Fitting a minibinder to a fungal DUF7053 protein

A phenylalanine stands out from a helix of this target, with a second phenylalanine right beside it and oily loops nearby. The patch belongs to a DUF7053 domain-containing protein from the Strophariaceae, and the binder is a 63-residue miniprotein. All structures and binding effects here are computed, and only experiments could confirm them.

Target sequence, possibly a single domain: MWMTSHENELPRSIRHHYLFGTMWPFFPTRSVFLSKTIPVSRSHLLSILHDPEQVLRVSPLFISLIPDPPKDPSSDSPTTGKAQWYTITERLPMLGGLYESSTTFRCRYERTEDGYDAEVLAGAGTHLMNEARVRDADGEGEGVVFEEKLVVTGLFFLMPYIVSTMTTAHIAALDIIAEKALQKN

Starting binder: MKRYEFSDRITVEVEPDVENGTLIMRFLLRGATPEQARVLYEYVEEFADLFDGLVRVSVELVD

This is the structural model for those sequences.
């Protein structure tokens, strides 16, 4: 028995332990699609998206980004480019903002021809896959469309909160990336 | 105390423990194996750890 295609994006150790249904229905998966038309050239936007230091820092909760390559390079993806791993620390406001902690998680970034893939391995079994892509806008001379497919898996009782928080953060990040592209020419 | 029914097999009870200043979350599972309960406990405990002892969790097998 196998999980859906989104579950194939889970870390290998998590997939091994839970593939036989011991985690279902505790870890549902949800998808969110975001897009924005940006009046810049494809190559200009890609120059920003192909720099993980620019892309991975846009969260308003961002604290630090530290390269964290795996000891076993077999996790690299040779067919689409080389994966770069990071440890990211972010603020975690709790109790409606009355208390703030921090959270540290691992992120895989992999450049693709038309964007990037990102994978987040967060605590309590939370997993996010982000496929970011650029395509030409439908109208002549209207620039490009930046599209994101977000797939999140997490604890069932947290999913409404995770999806809402993730969606809000990625909309903000998308807007910041668009602003950088328009300023940078 | 609040009770959340996520399915006919999963109930979550949430109640304050005023004496200790904590929140207690009980995950009540029907028809689950002990292994499923243990795995769920490990992950909900990771969630509870974010609160520096303010949240306590348990996972219980029920009929």
């Amino acid at each position: 028995m196998w999980m859906t295609s989104h579950e194939n994006e889970l870390p290998r150790s998590i997939r091994h332990h839970y593939l036989f249904g011991t985690m279902w229905p505790f870890f549902p998966t949800r998808s969110v699609f975001l897009s924005k038309t940006i009046p810049v050239s494809r190559s200009h936007l890609l120059s920003i998206l192909h720099d993980p230091e620019q892309v991975l820092r846009v969260s308003p909760l961002f604290i630090s980004l530290i390269p964290d390559p795996p000891k076993d390079p077999s996790s690299d993806s040779p067919t689409t480019g080389k994966a770069q791993w990071y440890t990211i620390t972010e603020r975690l406001p709790m109790l409606g903002g009355l208390y703030e902690s921090s959270t540290t998680f691992r992120c895989r970034y992999e450049r693709t021809e038309d964007g990037y893939d990102a994978e987040v391995l967060a605590g309590a079994g939370t997993h996010l896959m982000n496929e970011a892509r650029v395509r030409d806008a439908d109208g002549e001379g209207e620039g490009v469309v930046f599209e994101e497919k977000l797939v999140v898996t997490g604890l069932f009782f947290l999913m409404p909160y995770i999806v809402s928080t993730m969606t809000t953060a990625h909309i903000a990040a998308l807007d910041i990336i668009a602003e950088k592209a328009l300023q940078k020419n | 105390m609040k009770r959340y029914e996520f399915s006919d097999r999963i109930t979550v009870e949430v109640e304050p423990d005023v004496e200790n200043g904590t929140l207690i979350m009980r995950f009540l599972l029907r028809g689950a194996t002990p292994e499923q309960a243990r795995v769920l406990y490990e992950y909900v405990e990771e969630f509870a750890d974010l609160f520096d002892g303010l949240v306590r969790v348990s996972v219980e097998l029920v009929d």

The target's paired phenylalanines are F156 and F157. Each step makes a few replacements in the working design, the best binder so far, and is compared with it. Because replacements arrive together, their individual effects can only be inferred.

Step 1. What happens with F6→Y in a binder loop, plus V44→Y and E46→V in its helix?

Result: Predicted affinity falls sharply, and no reliable pose emerges. Binder F6 lies against target F156 and F157, V44 against target L155 and F157, and E46 hydrogen-bonds to the backbone of target A124. Tyrosine may crowd the small valine's space, while valine at 46 cannot make that bond.

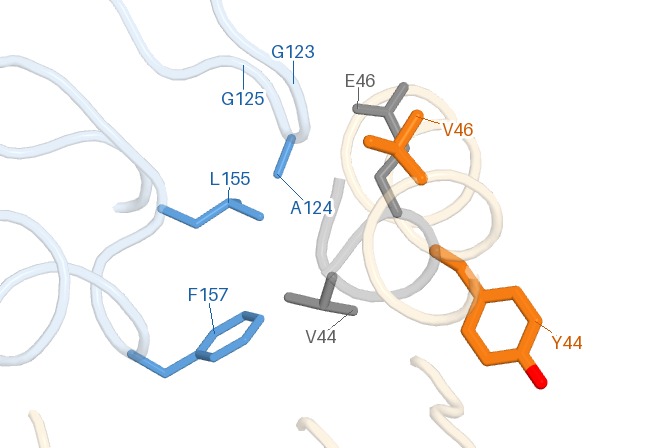
E46→V and V44→Y near target A124, L155 and F157, with old side chains gray, new ones orange and target residues blue. In every panel, a dashed line is a polar contact in that particular model; the text goes by what most predictions agree on, which may be fewer bonds.

Step 2. How do the strand replacements F27→L and L29→N fare alongside D52→Y in a loop?

Result: The modelled interaction gets much weaker, and the binder's placement becomes uncertain. Binder F27 meets the target's phenylalanine pair, L29 touches target F26, and D52 hydrogen-bonds to target Y99. Shrinking one greasy contact, making another polar and removing the carboxylate could each contribute.

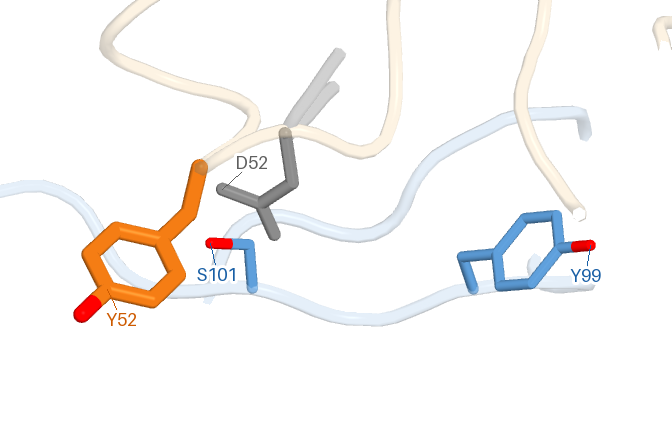
D52→Y beside target Y99 and S101.

Step 3. What about F27→W with V44→M?

Result: This pair is predicted to impair binding severely, leaving no trustworthy pose. Both original side chains touch target F157, and both replacements are larger but still hydrophobic. There may simply be little spare room around that ring.

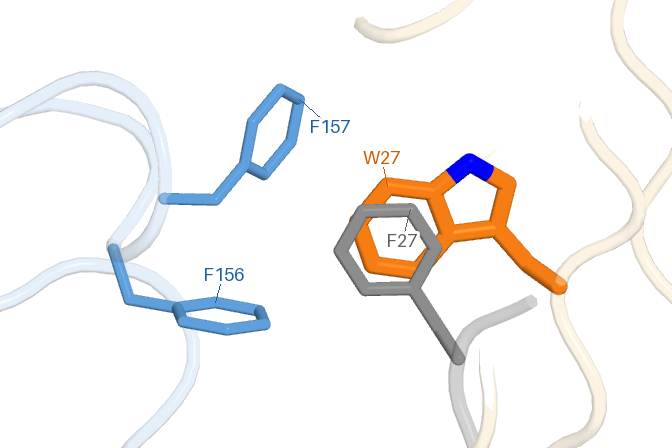
F27→W beside target F156 and F157.

Step 4. How does the binder respond to L29→H and Y43→G?

Result: It underperforms badly in silico and has no dependable pose. From the binder's helix, Y43 spans target M23, F27, A124, G125 and L155. Glycine gives up that whole surface and tends to loosen helices, while histidine is a more polar neighbor for target F26 than leucine.

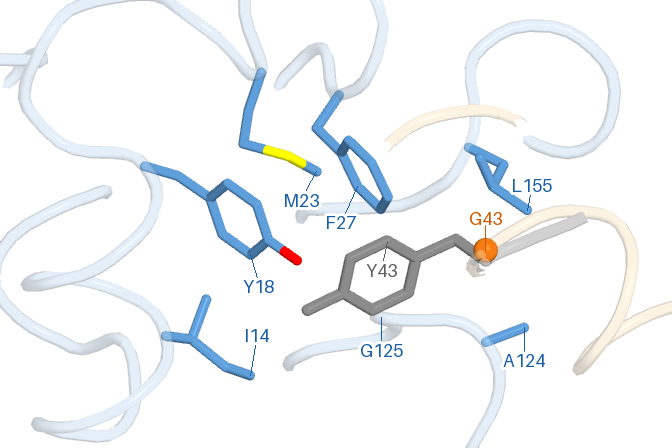
Y43→G, laid onto the earlier pose, with target M23, F27, A124, G125 and L155.

Step 5. What do L40→H and L50→F do in the helix?

Result: The variant is predicted to bind far more weakly, with no convincing placement. Binder L40 rests on target F26 and L50 on target L92. Histidine may be too polar for its oily setting, or phenylalanine too bulky.

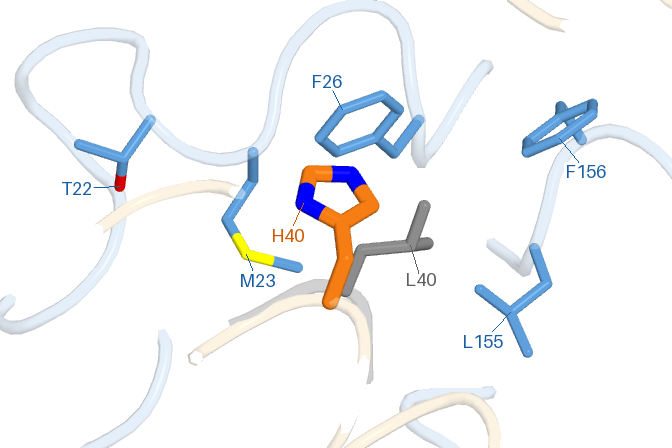
L40→H, laid onto the earlier pose, near target M23, F26, L155 and F156.

Step 6. What follows from E5→R in the first strand and V39→Y in the helix?

Result: Predicted affinity rises, and both replacements enter the working design. Binder V39 only grazes target M23, whereas tyrosine reaches target H16, F20, F26 and F27. Target W24 also gains contact with binder I10 and L29, and a hydrogen bond from binder Q36. Position 5 makes no lasting contact either way, so the added aromatic packing is the likelier cause.

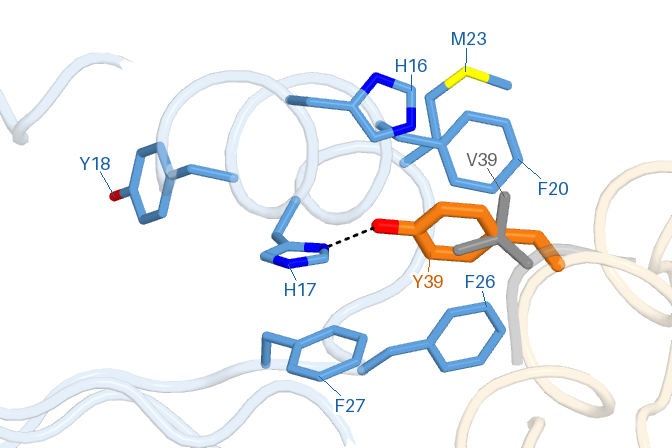
V39→Y among target H16, F20, M23, F26 and F27.

Step 7. How does R30→E in a strand combine with E46→S?

Result: The combination is predicted to impair binding heavily, and the pose becomes unreliable. Binder R30 only brushes target W24, but E46 lies along target G123 and A124 and bonds to the latter's backbone. Serine is probably too short to do the same, though the charge reversal at 30 may also matter.

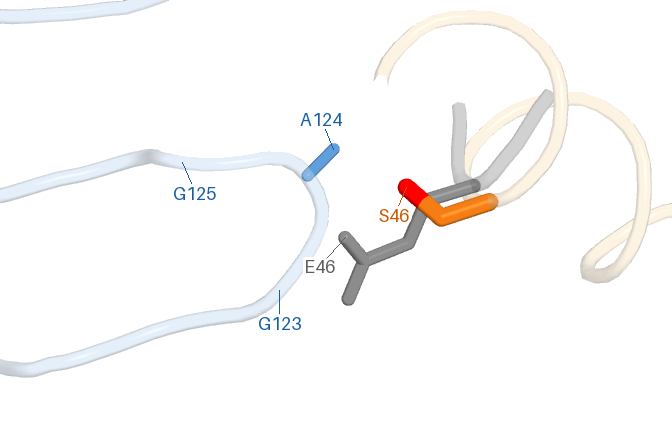
E46→S beside target G123, A124 and G125.

Step 8. What comes of R9→K in a loop and Y39→D?

Result: The modelled interaction gets weaker. Binder R9 rests on target W24 and Y39 on the neighboring aromatic cluster, but neither new side chain holds a steady contact. Binder Q36 also loses its packing and hydrogen bond with W24. A short, charged aspartate seems a poor partner for these rings.

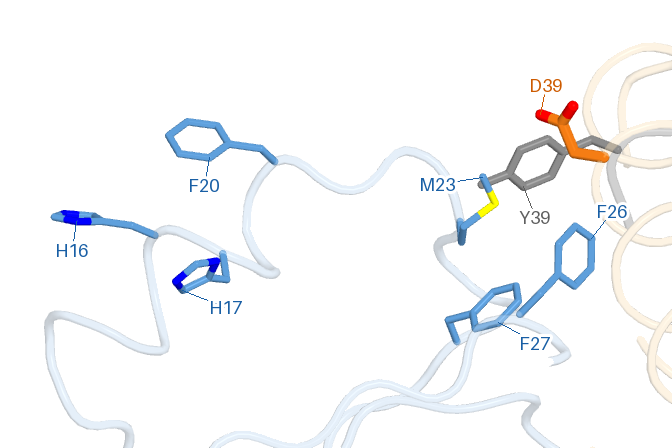
Y39→D near target H16, F20, F26 and F27.

Step 9. What is the effect of R9→G, R30→N and Y43→E?

Result: Predicted affinity drops steeply. Binder E43 still touches target F27 and bonds to the backbone of target G125, but loses tyrosine's packing on A124, G125 and L155. Binder positions 9 and 30 let go of target W24, as does Q36's hydrogen bond, although binder D8 picks up target W24 and P25. The new contacts apparently cannot make up for the lost surface.

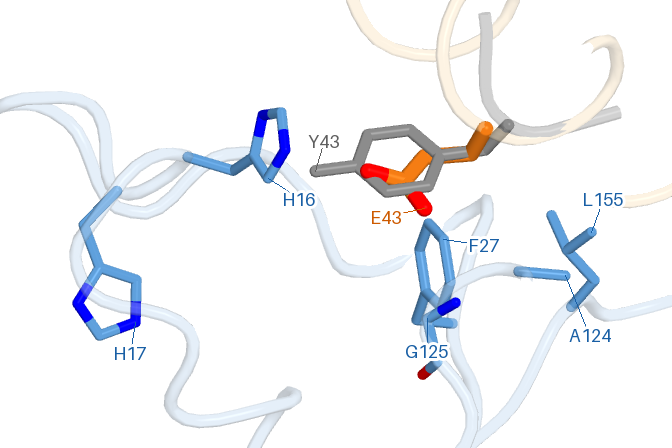
E43 replacing Y43 near target F27, A124, G125 and L155.

Step 10. Where do M25→Q in a strand and E46→T lead?

Result: This variant is predicted to bind much more weakly. Binder M25 touches target F157, and the more polar glutamine does not stay there. Threonine at 46 still meets target A124 but lacks the backbone bond. The pose shifts, bringing binder Y4 onto the phenylalanine pair while binder F6 leaves F157 and binder R9 and I10 leave target W24.

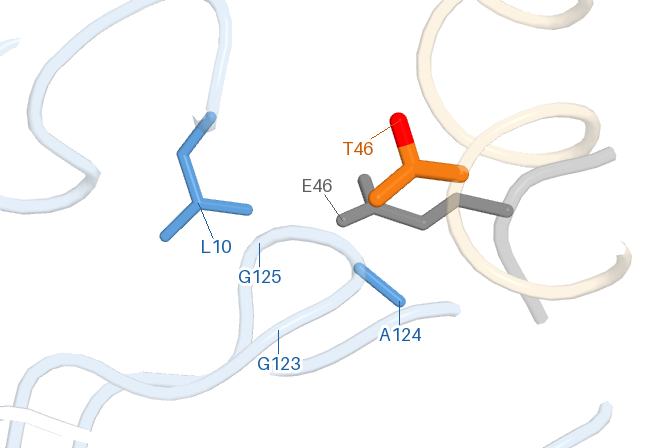
E46→T beside target G123, A124 and G125.

Step 11. How does Y43→W do with the loop replacements A32→P and L54→R?

Result: The trio underperforms by a wide margin in silico. Yet binder P32 keeps alanine's contact with target W24, W43 keeps tyrosine's partners, and R54 newly reaches target Y99. The losses lie next door, where binder Y39 leaves target F26 and F27, and binder V44 leaves target L155. The larger ring at 43 may displace its neighbors.

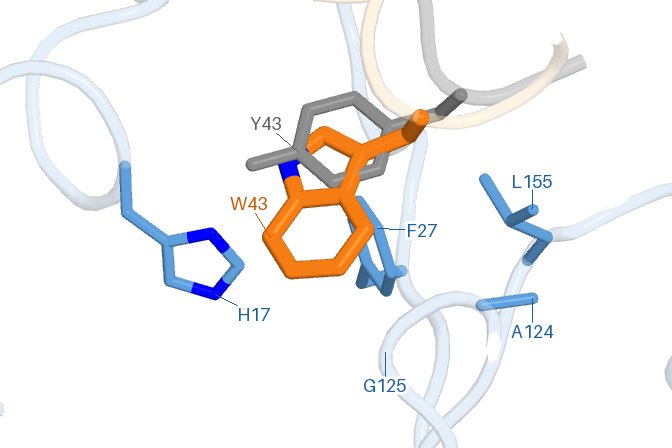
Y43→W near target F27, A124, G125 and L155.

Step 12. What happens with P16→V in a strand and F51→M in the helix?

Result: These are predicted to improve binding, and the working design takes both. Binder position 51 touches target M94 before and after, and position 16 has no steady target contact, so the contacts do not explain the gain. Flexible methionine might fit better, or valine might suit the strand better than proline.

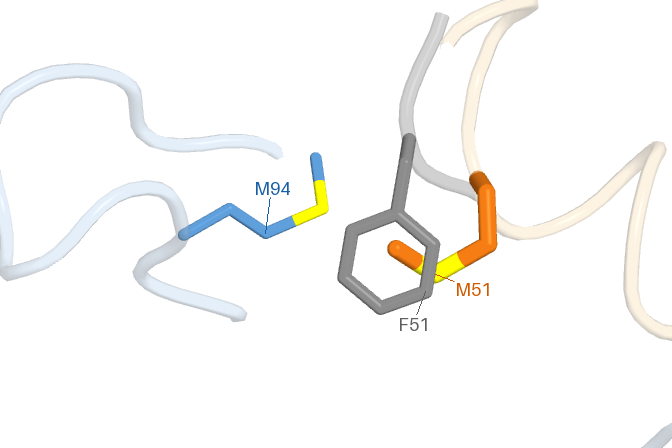
F51→M beside target M94.

Step 13. What about the adjacent helix replacements E46→Q and F47→H?

Result: The modelled interaction weakens drastically, and no credible pose remains. Binder F47 sits against target F157 and L158, an oily spot that probably disfavors histidine. Glutamine keeps the reach of binder E46 but not its charge, which may weaken the bond to target A124.

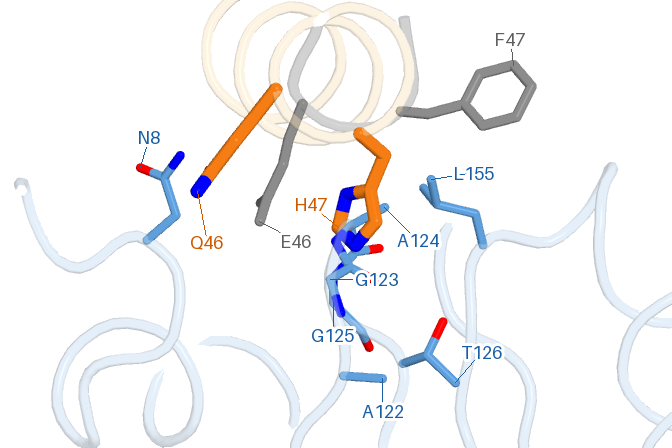
F47→H and E46→Q, laid onto the earlier pose, near target G123, A124, G125 and L155.

Step 14. How do I10→L in a loop, V18→I in a strand and E45→Q in the helix fare?

Result: The variant outperforms the working design in silico and takes its place. Binder L10 keeps target P25 and F26 but gives up F156, while positions 18 and 45 make no steady contact. Binder Y4 gains target F156 and F157, binder F6 trades F157 for P25, and binder L29 leaves F26. This repacking may help, though similar moves by Y4 and F6 accompanied the loss in step 10.

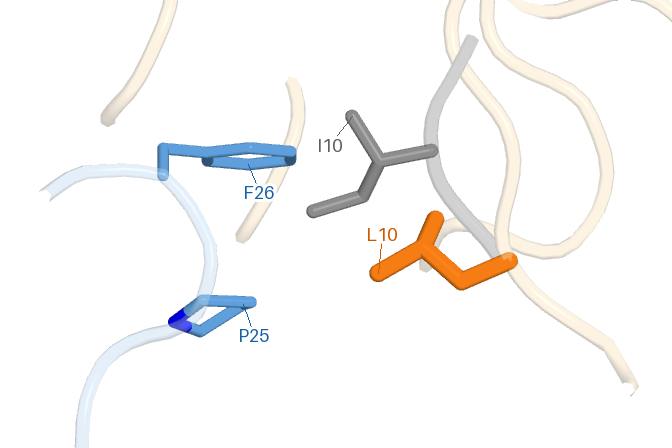
I10→L, with the old binder laid onto the new pose, beside target P25 and F26.

Step 15. What does E46→S do when paired with F47→V?

Result: Predicted affinity falls. Binder S46 merely skims target A124, without the hydrogen bond, and V47 only grazes target A124, L155 and L158, losing F157. Binder L50 also leaves target G123. Both new side chains look too short to reach their predecessors' partners properly.

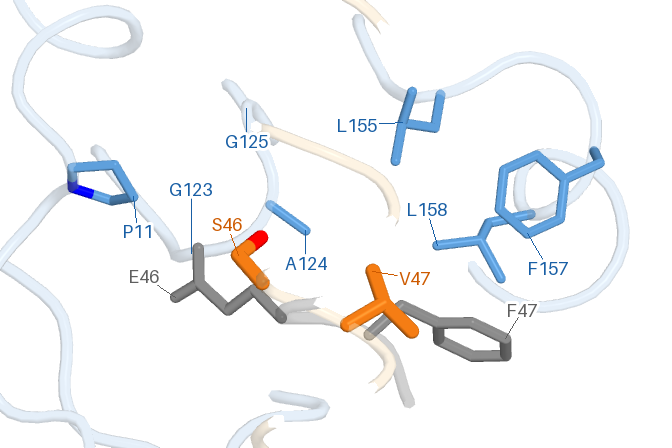
F47→V and E46→S near target G123, A124, L155, F157 and L158.

The best design overall comes from step 14 and carries E5→R, I10→L, P16→V, V18→I, V39→Y, E45→Q and F51→M. It is predicted to bind far more tightly than the start, with a confidently modelled interface.

Final binder: MKRYRFSDRLTVEVEVDIENGTLIMRFLLRGATPEQARYLYEYVQEFADLMDGLVRVSVELVD

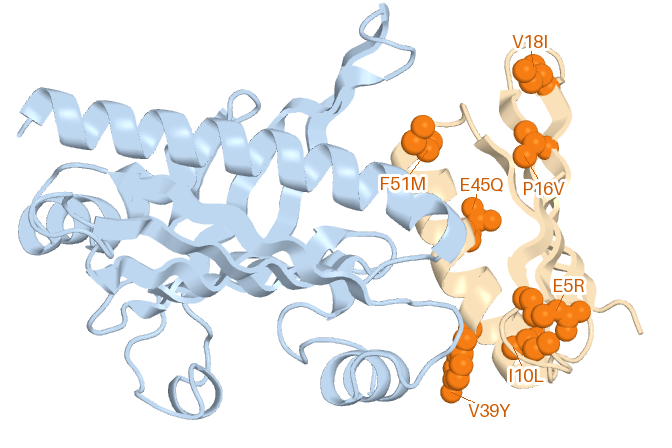
The final complex, with the target pale blue, the binder pale orange and side chains that differ from the start as orange spheres.

The predictions favor a close hydrophobic wrap around target F156 and F157, supplied by binder Y4, F6, V12, V14, M25, F27, L40, V44 and F47. Within it they favor phenylalanine at 27 and 47, a small valine at 44 and nonpolar side chains at 25 and 40. The target's W24 to F27 loop takes binder F6, L10 and an aromatic at 39, whose tyrosine rests on W24 in the final model.

Binder Y43 bridges that loop to target A124, G125 and L155, and glutamate at 46 bonds to the A124 backbone. Every variant altering either position is predicted to bind more weakly, though always with other replacements present. At the edge, binder M51 meets target M94 and binder D52 bonds to target Y99. The models argue against putting polar residues into the oily center, enlarging side chains that already fit, or shortening those at 39, 43, 46 and 47.